Researcher: The target is an AAA family ATPase from Bacillota, possibly a single domain of it: MIERPLYLDKIMPFVDTPFVKILTGVRRCGKSTILKMIIKKLREEKHVDDEQILSYRFDSMEYEDMTTKELYLEIKSKILQPKKTYLFLDEIQEIEGWEKVVNTLASDFDVDIYI

The starting binder is a nanobody: EVQLQASGGGLVQAGGSLRLSCAASRSILSFLTTGWYRQAPGKQRELVASIFASGRTTYPDSVKGRFAISRDNAENTVYLQMNSLKPEDTAVYYCNTRDLADRDFWGQGTQVTVSS

Backbone model:
């Protein structure tokens, strides 16, 4: 298991790349905590504005019965142009078909995605 | 920081209607998910309506068909229309917005009291 500071050192070089960052293997380390630490680094070191950072927690009942198309349109409506948008999609596996949504967003927009 | 101000509460007889308002300090509500919650004494806070940036709305069964959430982007305000009110709707009602960074923004509560 990778210590949290060392894990962040491995992720931070990939910030602002077109690759989707998938935080597999970190559940025992507190994945939600790691995502929050990345957000903190974006604010403090890269001076990213809060309006550029979208953070979703998909284990809420509000997403019950939401289709993949509805989810795509919801996230798309919040993507800022020309500023880069940083997407933190916590527990997105709760949404059936999430891979298509993520892949389409990454293909179509200037976004930095963390799962 | 987004500041939210909830208003429109009051005393109403059963079967009556009220409209609550949640005004934001910035013109950002069209961008964020906004929800109304209520909390009666001794009970947990519960969601009663949400409106997503896309305009999609969600309601629990307890209020579906009686409550309607809407958004007026020109006034930077989200509304909760409450019809056919019942005494069990008596609670403090709160609005919140979320999805911006890792932060939730909450308004102060407004009391709704429904007399039998």
């Amino acid at each position: 298991m990778i210590e949290r500071p060392l894990y962040l050192d491995k992720i931070m070089p990939f910030v602002d790349t077109p690759f989707v960052k998938i935080l597999t293997g970190v559940r025992r380390c507190g994945k939600s905590t790691i995502l929050k630490m990345i957000i903190k680094k974006l604010r403090e070191e890269k001076h990213v504005d809060d309006e550029q950072i979208l953070s979703y927690r998909f284990d809420s009942m509000e997403y019950e019965d939401m289709t993949t198309k509805e989810l795509y349109l919801e996230i798309k409506s919040k993507i800022l142009q020309p500023k880069k948008t940083y997407l933190f999609l916590d527990e997105i596996q709760e949404i059936e078909g999430w891979e298509k949504v993520v892949n389409t967003l990454a293909s179509d927009f200037d976004v930095d995605i963390y799962i | 920081e987004v500041q939210l101000q909830a208003s429109g509460g009051g005393l109403v007889q059963a079967g009556g209607s009220l409209r609550l308002s949640c005004a934001a300090s910035r013109s950002i509500l069209s961008f964020l998910t906004t929800g109304w919650y209520r909390q009666a004494p001794g009970k947990q806070r519960e969601l009663v309506a949400s409106i997503f940036a896309s305009g999609r709305t969600t309601y629990p069964d307890s209020v579906k068909g009686r409550f309607a959430i809407s958004r007026d982007n020109a006034e930077n305000t989200v509304y909760l229309q409450m019809n056919s009110l019942k005494p069990e709707d008596t609670a403090v009602y709160y609005c919140n917005t979320r999805d911006l960074a890792d932060r939730d923004f909450w308004g102060q509560g407004t009391q709704v009291t429904v007399s039998s």

How does it sit?

Modeller: All structures and binding effects here are predictions, not measurements. Numbering runs sequentially along each chain rather than following an antibody scheme.

The binder's CDR2 loop lies against an acidic, largely helical patch that includes target Glu62, Glu70 and Glu74. CDR3 forms backbone hydrogen bonds with a target strand at Ile53 and Ser55, with salt bridges nearby, while CDR1 rests against target Leu54 and Lys78.

Researcher: The first trial is Phe52Tyr/Arg103Lys. In CDR2, Phe52 nestles against target Glu62, Tyr63, Met66 and Glu74. In CDR3, Arg103 pairs with target Asp50 but lies near the like-charged Arg43. What happens?

Modeller: Predicted binding is weaker, so the starting sequence remains the working design. The variant has no reliable pose, and this pair alone cannot show which substitution is responsible.

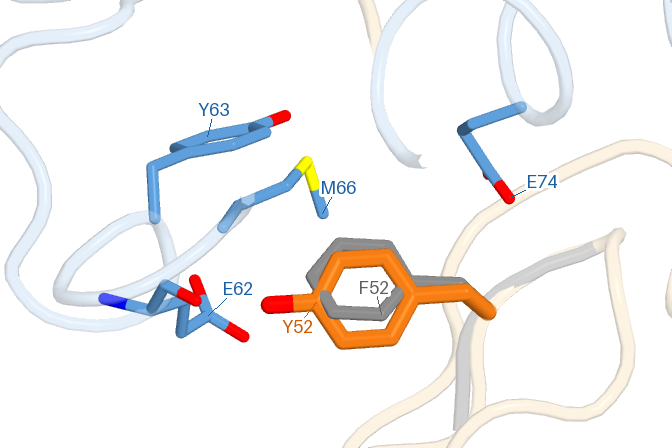
Phe52Tyr overlaid on the earlier pose, with the old side chain gray, the new one orange, and target Glu62, Tyr63, Met66 and Glu74 blue. The close-ups each come from a single predicted structure, whose polar contacts are dashed; some don't hold up in repeat predictions, and the text doesn't count them.

Researcher: What about Phe52His/Ala53Leu? Next to Phe52, Ala53 touches target Lys78 and hydrogen-bonds through its backbone to target Glu74.

Modeller: That pair weakens predicted binding and leaves the placement uncertain. Histidine may be too polar for the patch, or leucine too bulky.

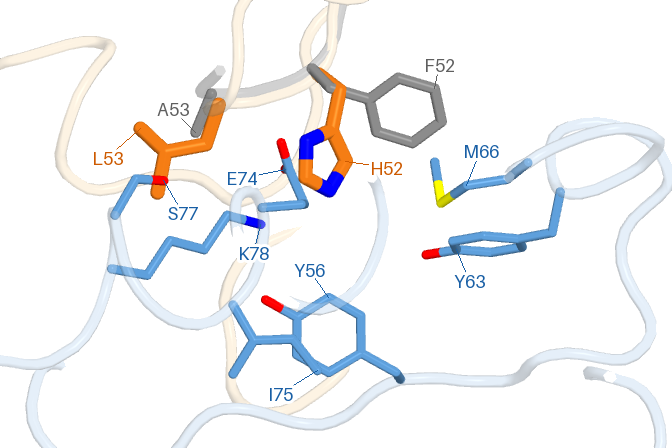
Phe52His/Ala53Leu overlaid on the earlier pose, near target Tyr63, Met66, Glu74 and Lys78.

Researcher: And Arg56Val? This CDR2 arginine lies against target Met66 and forms a salt bridge with Glu70.

Modeller: Binding is predicted to be weaker. No dependable pose emerges, but valine has neither arginine's reach nor its charge, both of which probably suit this acidic surface.

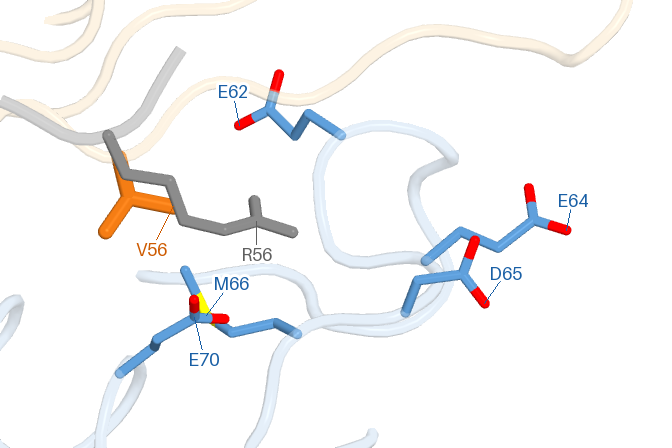
Arg56Val beside target Glu62, Asp65, Met66 and Glu70.

Researcher: How does Phe52Tyr fare alone, at the ring touching target Tyr63 and Met66?

Modeller: Predicted binding is weaker even without the substitution at 103. The pose is again unresolved; perhaps the site cannot accommodate an added hydroxyl.

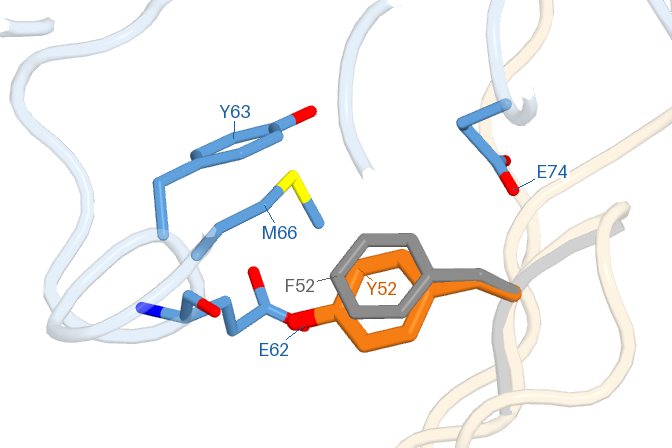
Phe52Tyr overlaid on the earlier pose, among target Glu62, Tyr63, Met66 and Glu74.

Researcher: In CDR3, Leu100 rests against target Asp50 and Glu51. What does Leu100Asn do?

Modeller: It strengthens predicted binding and enters the working design. Asn100 touches target Leu54 and makes a backbone-to-backbone hydrogen bond with Ser55. Binder Leu29, Leu32 and Thr33 gain contacts with target Lys78, Tyr56 and Glu62 respectively, while binder Phe31 and Ala53 lose contacts. Removing a greasy side chain from beside acidic residues may let the interface resettle.

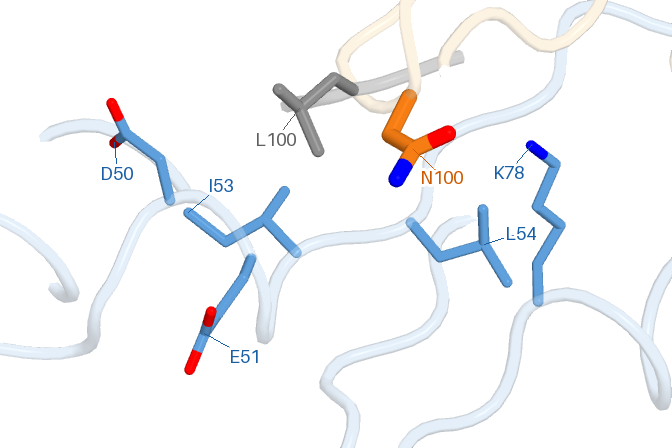
Leu100Asn with target Asp50, Glu51, Ile53 and Leu54.

Researcher: Next is Arg98Thr/Asp102Glu, both in CDR3. Arg98 now bridges to target Glu62 and hydrogen-bonds to Ser60, though it lies near target Arg57, the salt-bridge partner of binder Asp102.

Modeller: The prediction is for weaker binding. Thr98 has no lasting contact, while Glu102 lies along target Ser55 to Arg57, trading the salt bridge for a hydrogen bond to Arg57's backbone. The lost charge pairs are a plausible cause.

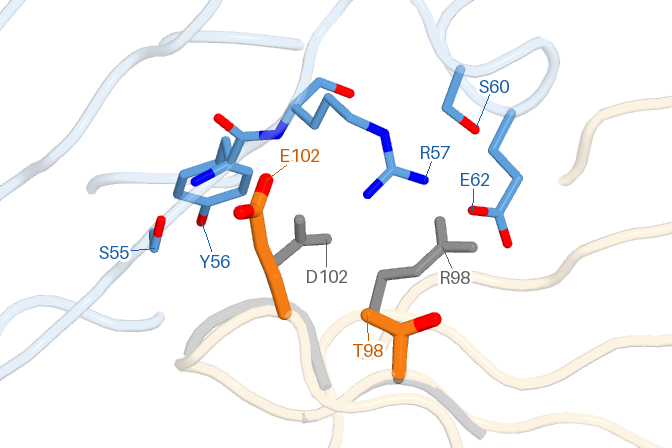
Arg98Thr/Asp102Glu with target Ser55, Arg57, Ser60 and Glu62.

Researcher: What about Thr58Tyr/Ala101Leu? In CDR2, Thr58 touches target Glu62 and bonds to its backbone. In CDR3, Ala101 only grazes target Arg43, Ile53 and Ser55.

Modeller: Predicted binding is much stronger, and both join Asn100 in the working design. Tyr58 lies against target Met61 and Glu62 and hydrogen-bonds to Glu64; Leu101 meets target Asp50 and Ile53. New hydrogen bonds also reach the target backbone, from Asn100 to Asp50 and Ile53 and from Arg56 to Asp65. The larger side chains probably fill unused space, though neither can be credited alone.

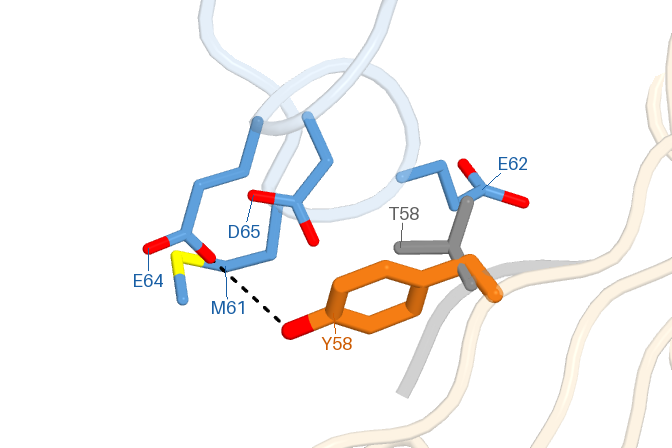
Thr58Tyr with target Met61, Glu62, Glu64 and Asp65.

Researcher: And Leu29Ser/Asn100Phe? In CDR1, Leu29's backbone bonds to target Lys78, while Asn100 bonds to the target backbone at Asp50, Ile53 and Ser55.

Modeller: Modelled binding weakens. Ser29 scarcely reaches Lys78. Phe100 keeps the Ser55 bond and touches target Leu54, Tyr56 and Lys78, but loses the other bonds, suggesting that the extra packing does not repay the lost polar contacts.

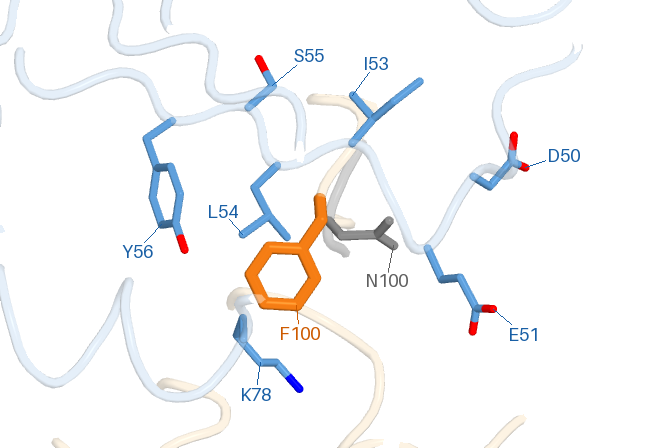
Asn100Phe with target Asp50, Ile53, Leu54, Ser55, Tyr56 and Lys78.

Researcher: What does Asp102Glu do alone? Asp102 touches target Ser55 and still pairs with Arg57.

Modeller: Predicted binding is essentially unchanged, and the working design keeps aspartate. Glu102 loses the salt bridge but hydrogen-bonds to target Ser55 and the Arg57 backbone, apparently an even trade. This points to Arg98Thr as the earlier liability, although the surrounding design has since changed.

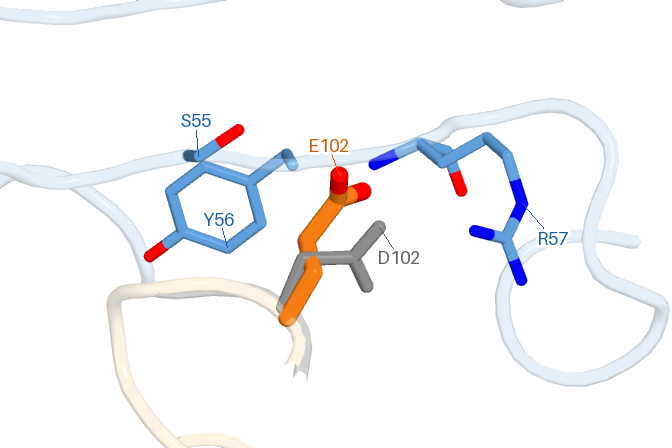
Asp102Glu alongside target Ser55, Tyr56 and Arg57.

Researcher: Consider Phe52Pro/Tyr58Gly. Both rings touch target Glu62, with Phe52 also against Tyr63, Met66 and Glu74, and Tyr58 reaching Met61 and Glu64.

Modeller: Weaker binding is predicted. Pro52 retains only target Glu74, Gly58 makes no persistent contact, and binder Ser50 loses its hydrogen bond to target Glu62. Removing both rings probably leaves this patch poorly covered.

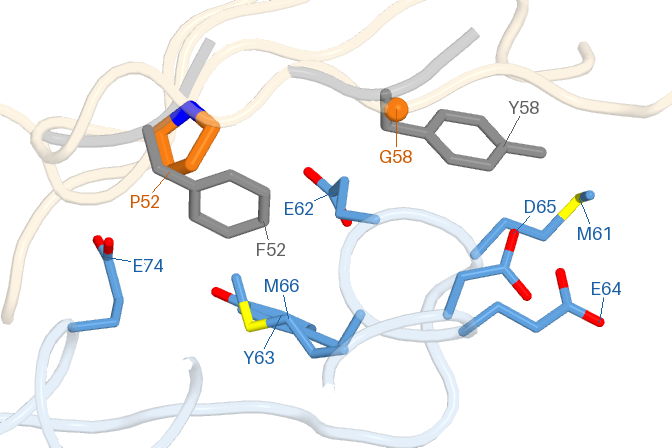
Phe52Pro/Tyr58Gly with target Met61, Glu62, Tyr63, Met66 and Glu74.

Researcher: How about Tyr58Met/Leu101Asn? Tyr58 hydrogen-bonds to target Glu64, and Leu101 leans on target Asp50 and Ile53.

Modeller: Predicted binding becomes much weaker. Met58 still touches target Met61 and Glu62 but lacks the Glu64 bond, and Asn101 exchanges its packing for a bond to Ile53's backbone. Binder Ser50 also lets go of target Glu62. Losses in both loops may add up.

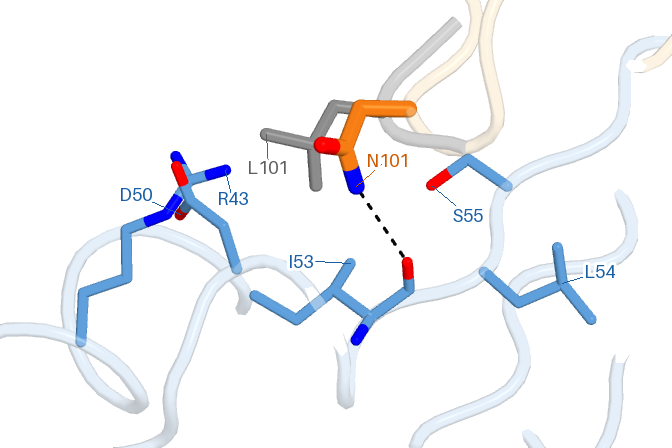
Leu101Asn with target Arg43, Asp50 and Ile53.

Researcher: And Leu32Phe/Ser54Arg? Leu32 in CDR1 touches target Tyr56 and Lys78. Ser54 in CDR2 bonds to target Glu74 through both backbone and side chain.

Modeller: This gives far weaker predicted binding, with no trustworthy pose. Arginine might seem suited to a glutamate, but either larger side chain could crowd a close-fitting site.

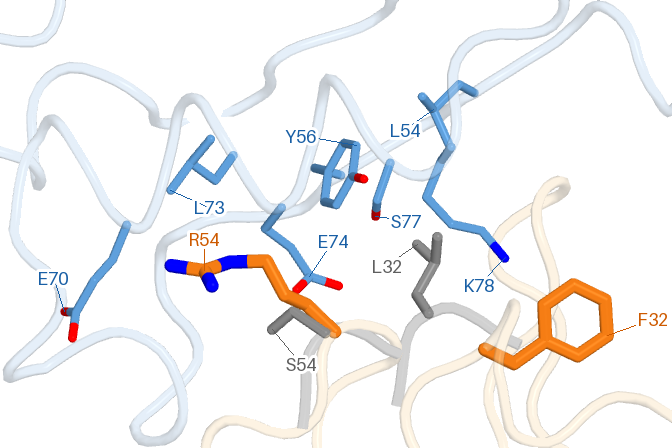
Leu32Phe/Ser54Arg overlaid on the earlier pose, near target Tyr56, Glu70, Glu74 and Lys78.

Researcher: Leu32Arg/Leu101Phe changes the leucine on target Tyr56 and Lys78, and the one on target Asp50 and Ile53. What follows?

Modeller: Binding is predicted to be much weaker. Arg32 touches target Tyr56 and bonds to Ser55's backbone, while Phe101 keeps leucine's partners. However, binder Asn100 loses its bonds to target Asp50 and Ile53, and Ser54 its side-chain bond to target Glu74. A positive charge near Lys78, or the bulkier ring, may disturb these neighbours.

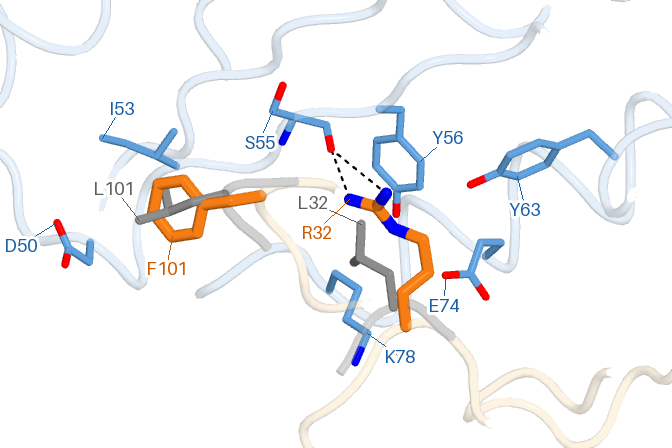
Leu32Arg/Leu101Phe with target Asp50, Ile53, Ser55, Tyr56 and Lys78.

Researcher: What of Phe31Asp/Leu101Val? Phe31 in CDR1 now only brushes target Lys78, while Leu101 spans target Asp50 and Ile53.

Modeller: Computed binding is far weaker. Asp31's backbone bonds to target Lys78, but binder Leu29 and Leu32 lose their hold there, and Leu32 also leaves target Tyr56. Val101 touches only Ile53. A displaced CDR1 and valine's shorter reach could both contribute.

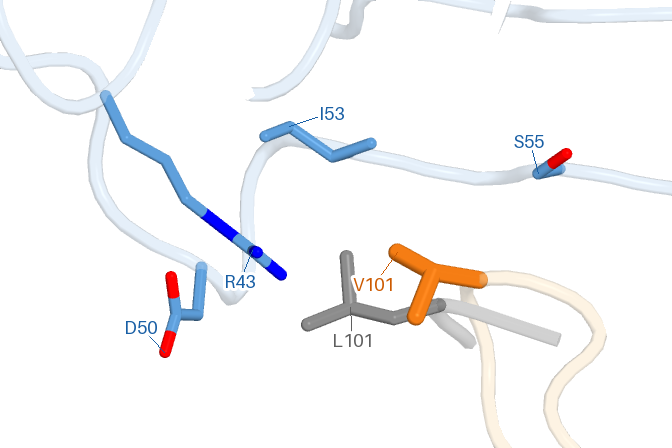
Leu101Val with target Arg43, Asp50, Ile53 and Ser55.

Researcher: Next is Tyr58Thr/Asn100Ala, changing the ring beside target Met61, Glu62 and Glu64 and the asparagine bonded to the target backbone.

Modeller: The pair weakens predicted binding. Thr58 returns to contacting only target Glu62. Ala100 touches target Leu54 and keeps the Ser55 bond, but not those to Asp50 and Ile53. Either loss could account for the result.

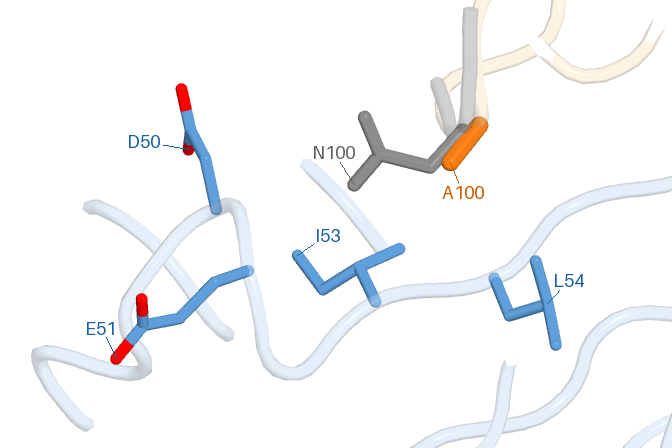
Asn100Ala with target Asp50, Glu51, Ile53 and Leu54.

Researcher: And Leu29Met/Asn100Val? Leu29 bonds to target Lys78, and Asn100 to target Asp50, Ile53 and Ser55.

Modeller: Predicted binding comes out weaker. Met29 preserves the backbone bond to Lys78, whereas Val100 touches target Leu54 and bonds only to Ser55. The missing amide is the likelier cause, though it is not isolated.

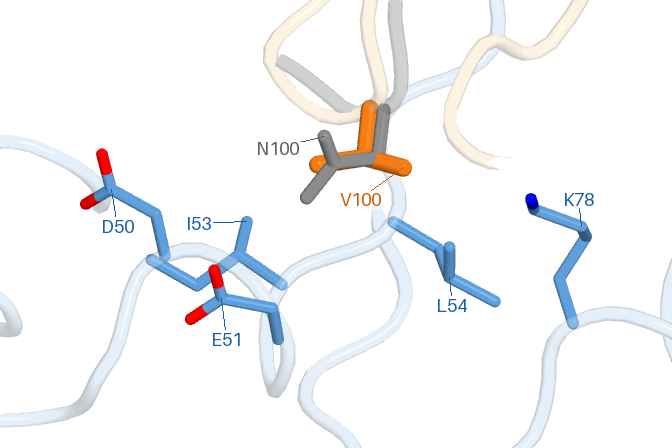
Asn100Val with target Asp50, Ile53, Leu54 and Lys78.

Researcher: What about Tyr58His/Asn100Val, combining that substitution with a change to the ring bonded to target Glu64?

Modeller: Here too, binding is predicted to weaken. His58 touches target Glu62 and Glu64 and bonds to Met61's backbone instead of Glu64. Val100 again lacks the bonds to target Asp50 and Ile53, a loss that histidine apparently cannot offset.

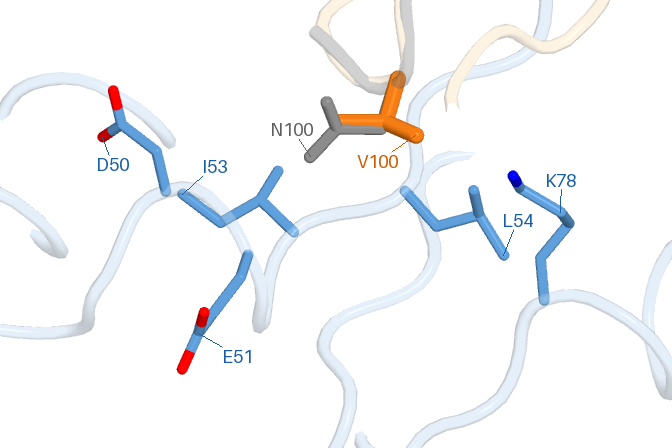
Asn100Val beside target Asp50, Glu51, Ile53 and Leu54.

Researcher: Which design is best overall?

Modeller: The one carrying Thr58Tyr/Leu100Asn/Ala101Leu. Its predicted binding is much stronger than the starting design's, with moderate confidence in the modelled interface. Its sequence is: EVQLQASGGGLVQAGGSLRLSCAASRSILSFLTTGWYRQAPGKQRELVASIFASGRTYYPDSVKGRFAISRDNAENTVYLQMNSLKPEDTAVYYCNTRDNLDRDFWGQGTQVTVSS

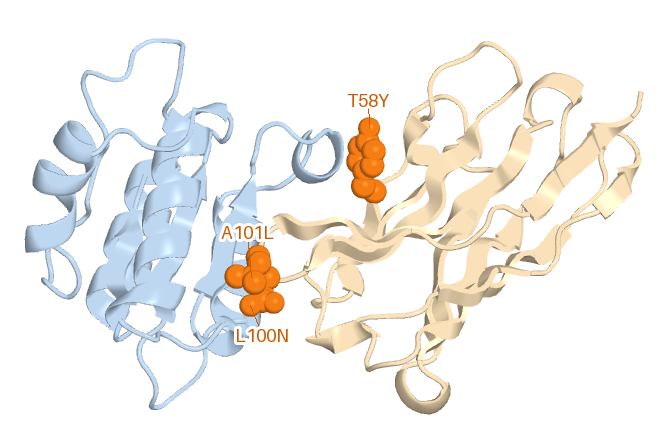
The whole final complex, with the target pale blue, the binder pale orange, and the Thr58Tyr/Leu100Asn/Ala101Leu side chains as orange spheres.

Researcher: So what does this target want from a binder?

Modeller: At the acidic patch, the predictions favor aromatic packing surrounded by polar partners. On the binder, that means Phe52 against target Tyr63 and Met66, Tyr58 reaching target Glu64, and Arg56 and Arg98 pairing with target Glu70 and Glu62. The small hydroxyl side chains of binder Thr33, Ser50 and Ser54 supply further bonds to glutamates.

Along the strand, they favor Asn100 for hydrogen bonds to the target backbone, with medium-sized hydrophobic residues nearby: Leu101 on target Ile53 and Leu32 on target Tyr56. Binder position 102 accepts either aspartate or glutamate.

They argue against tyrosine at binder position 52 and valine at 56. With less certainty, because the evidence comes mostly from paired substitutions, they also discourage nonpolar residues at 100, removing Arg98, enlarging Ser54, and replacing Tyr58, Leu32 or Leu101.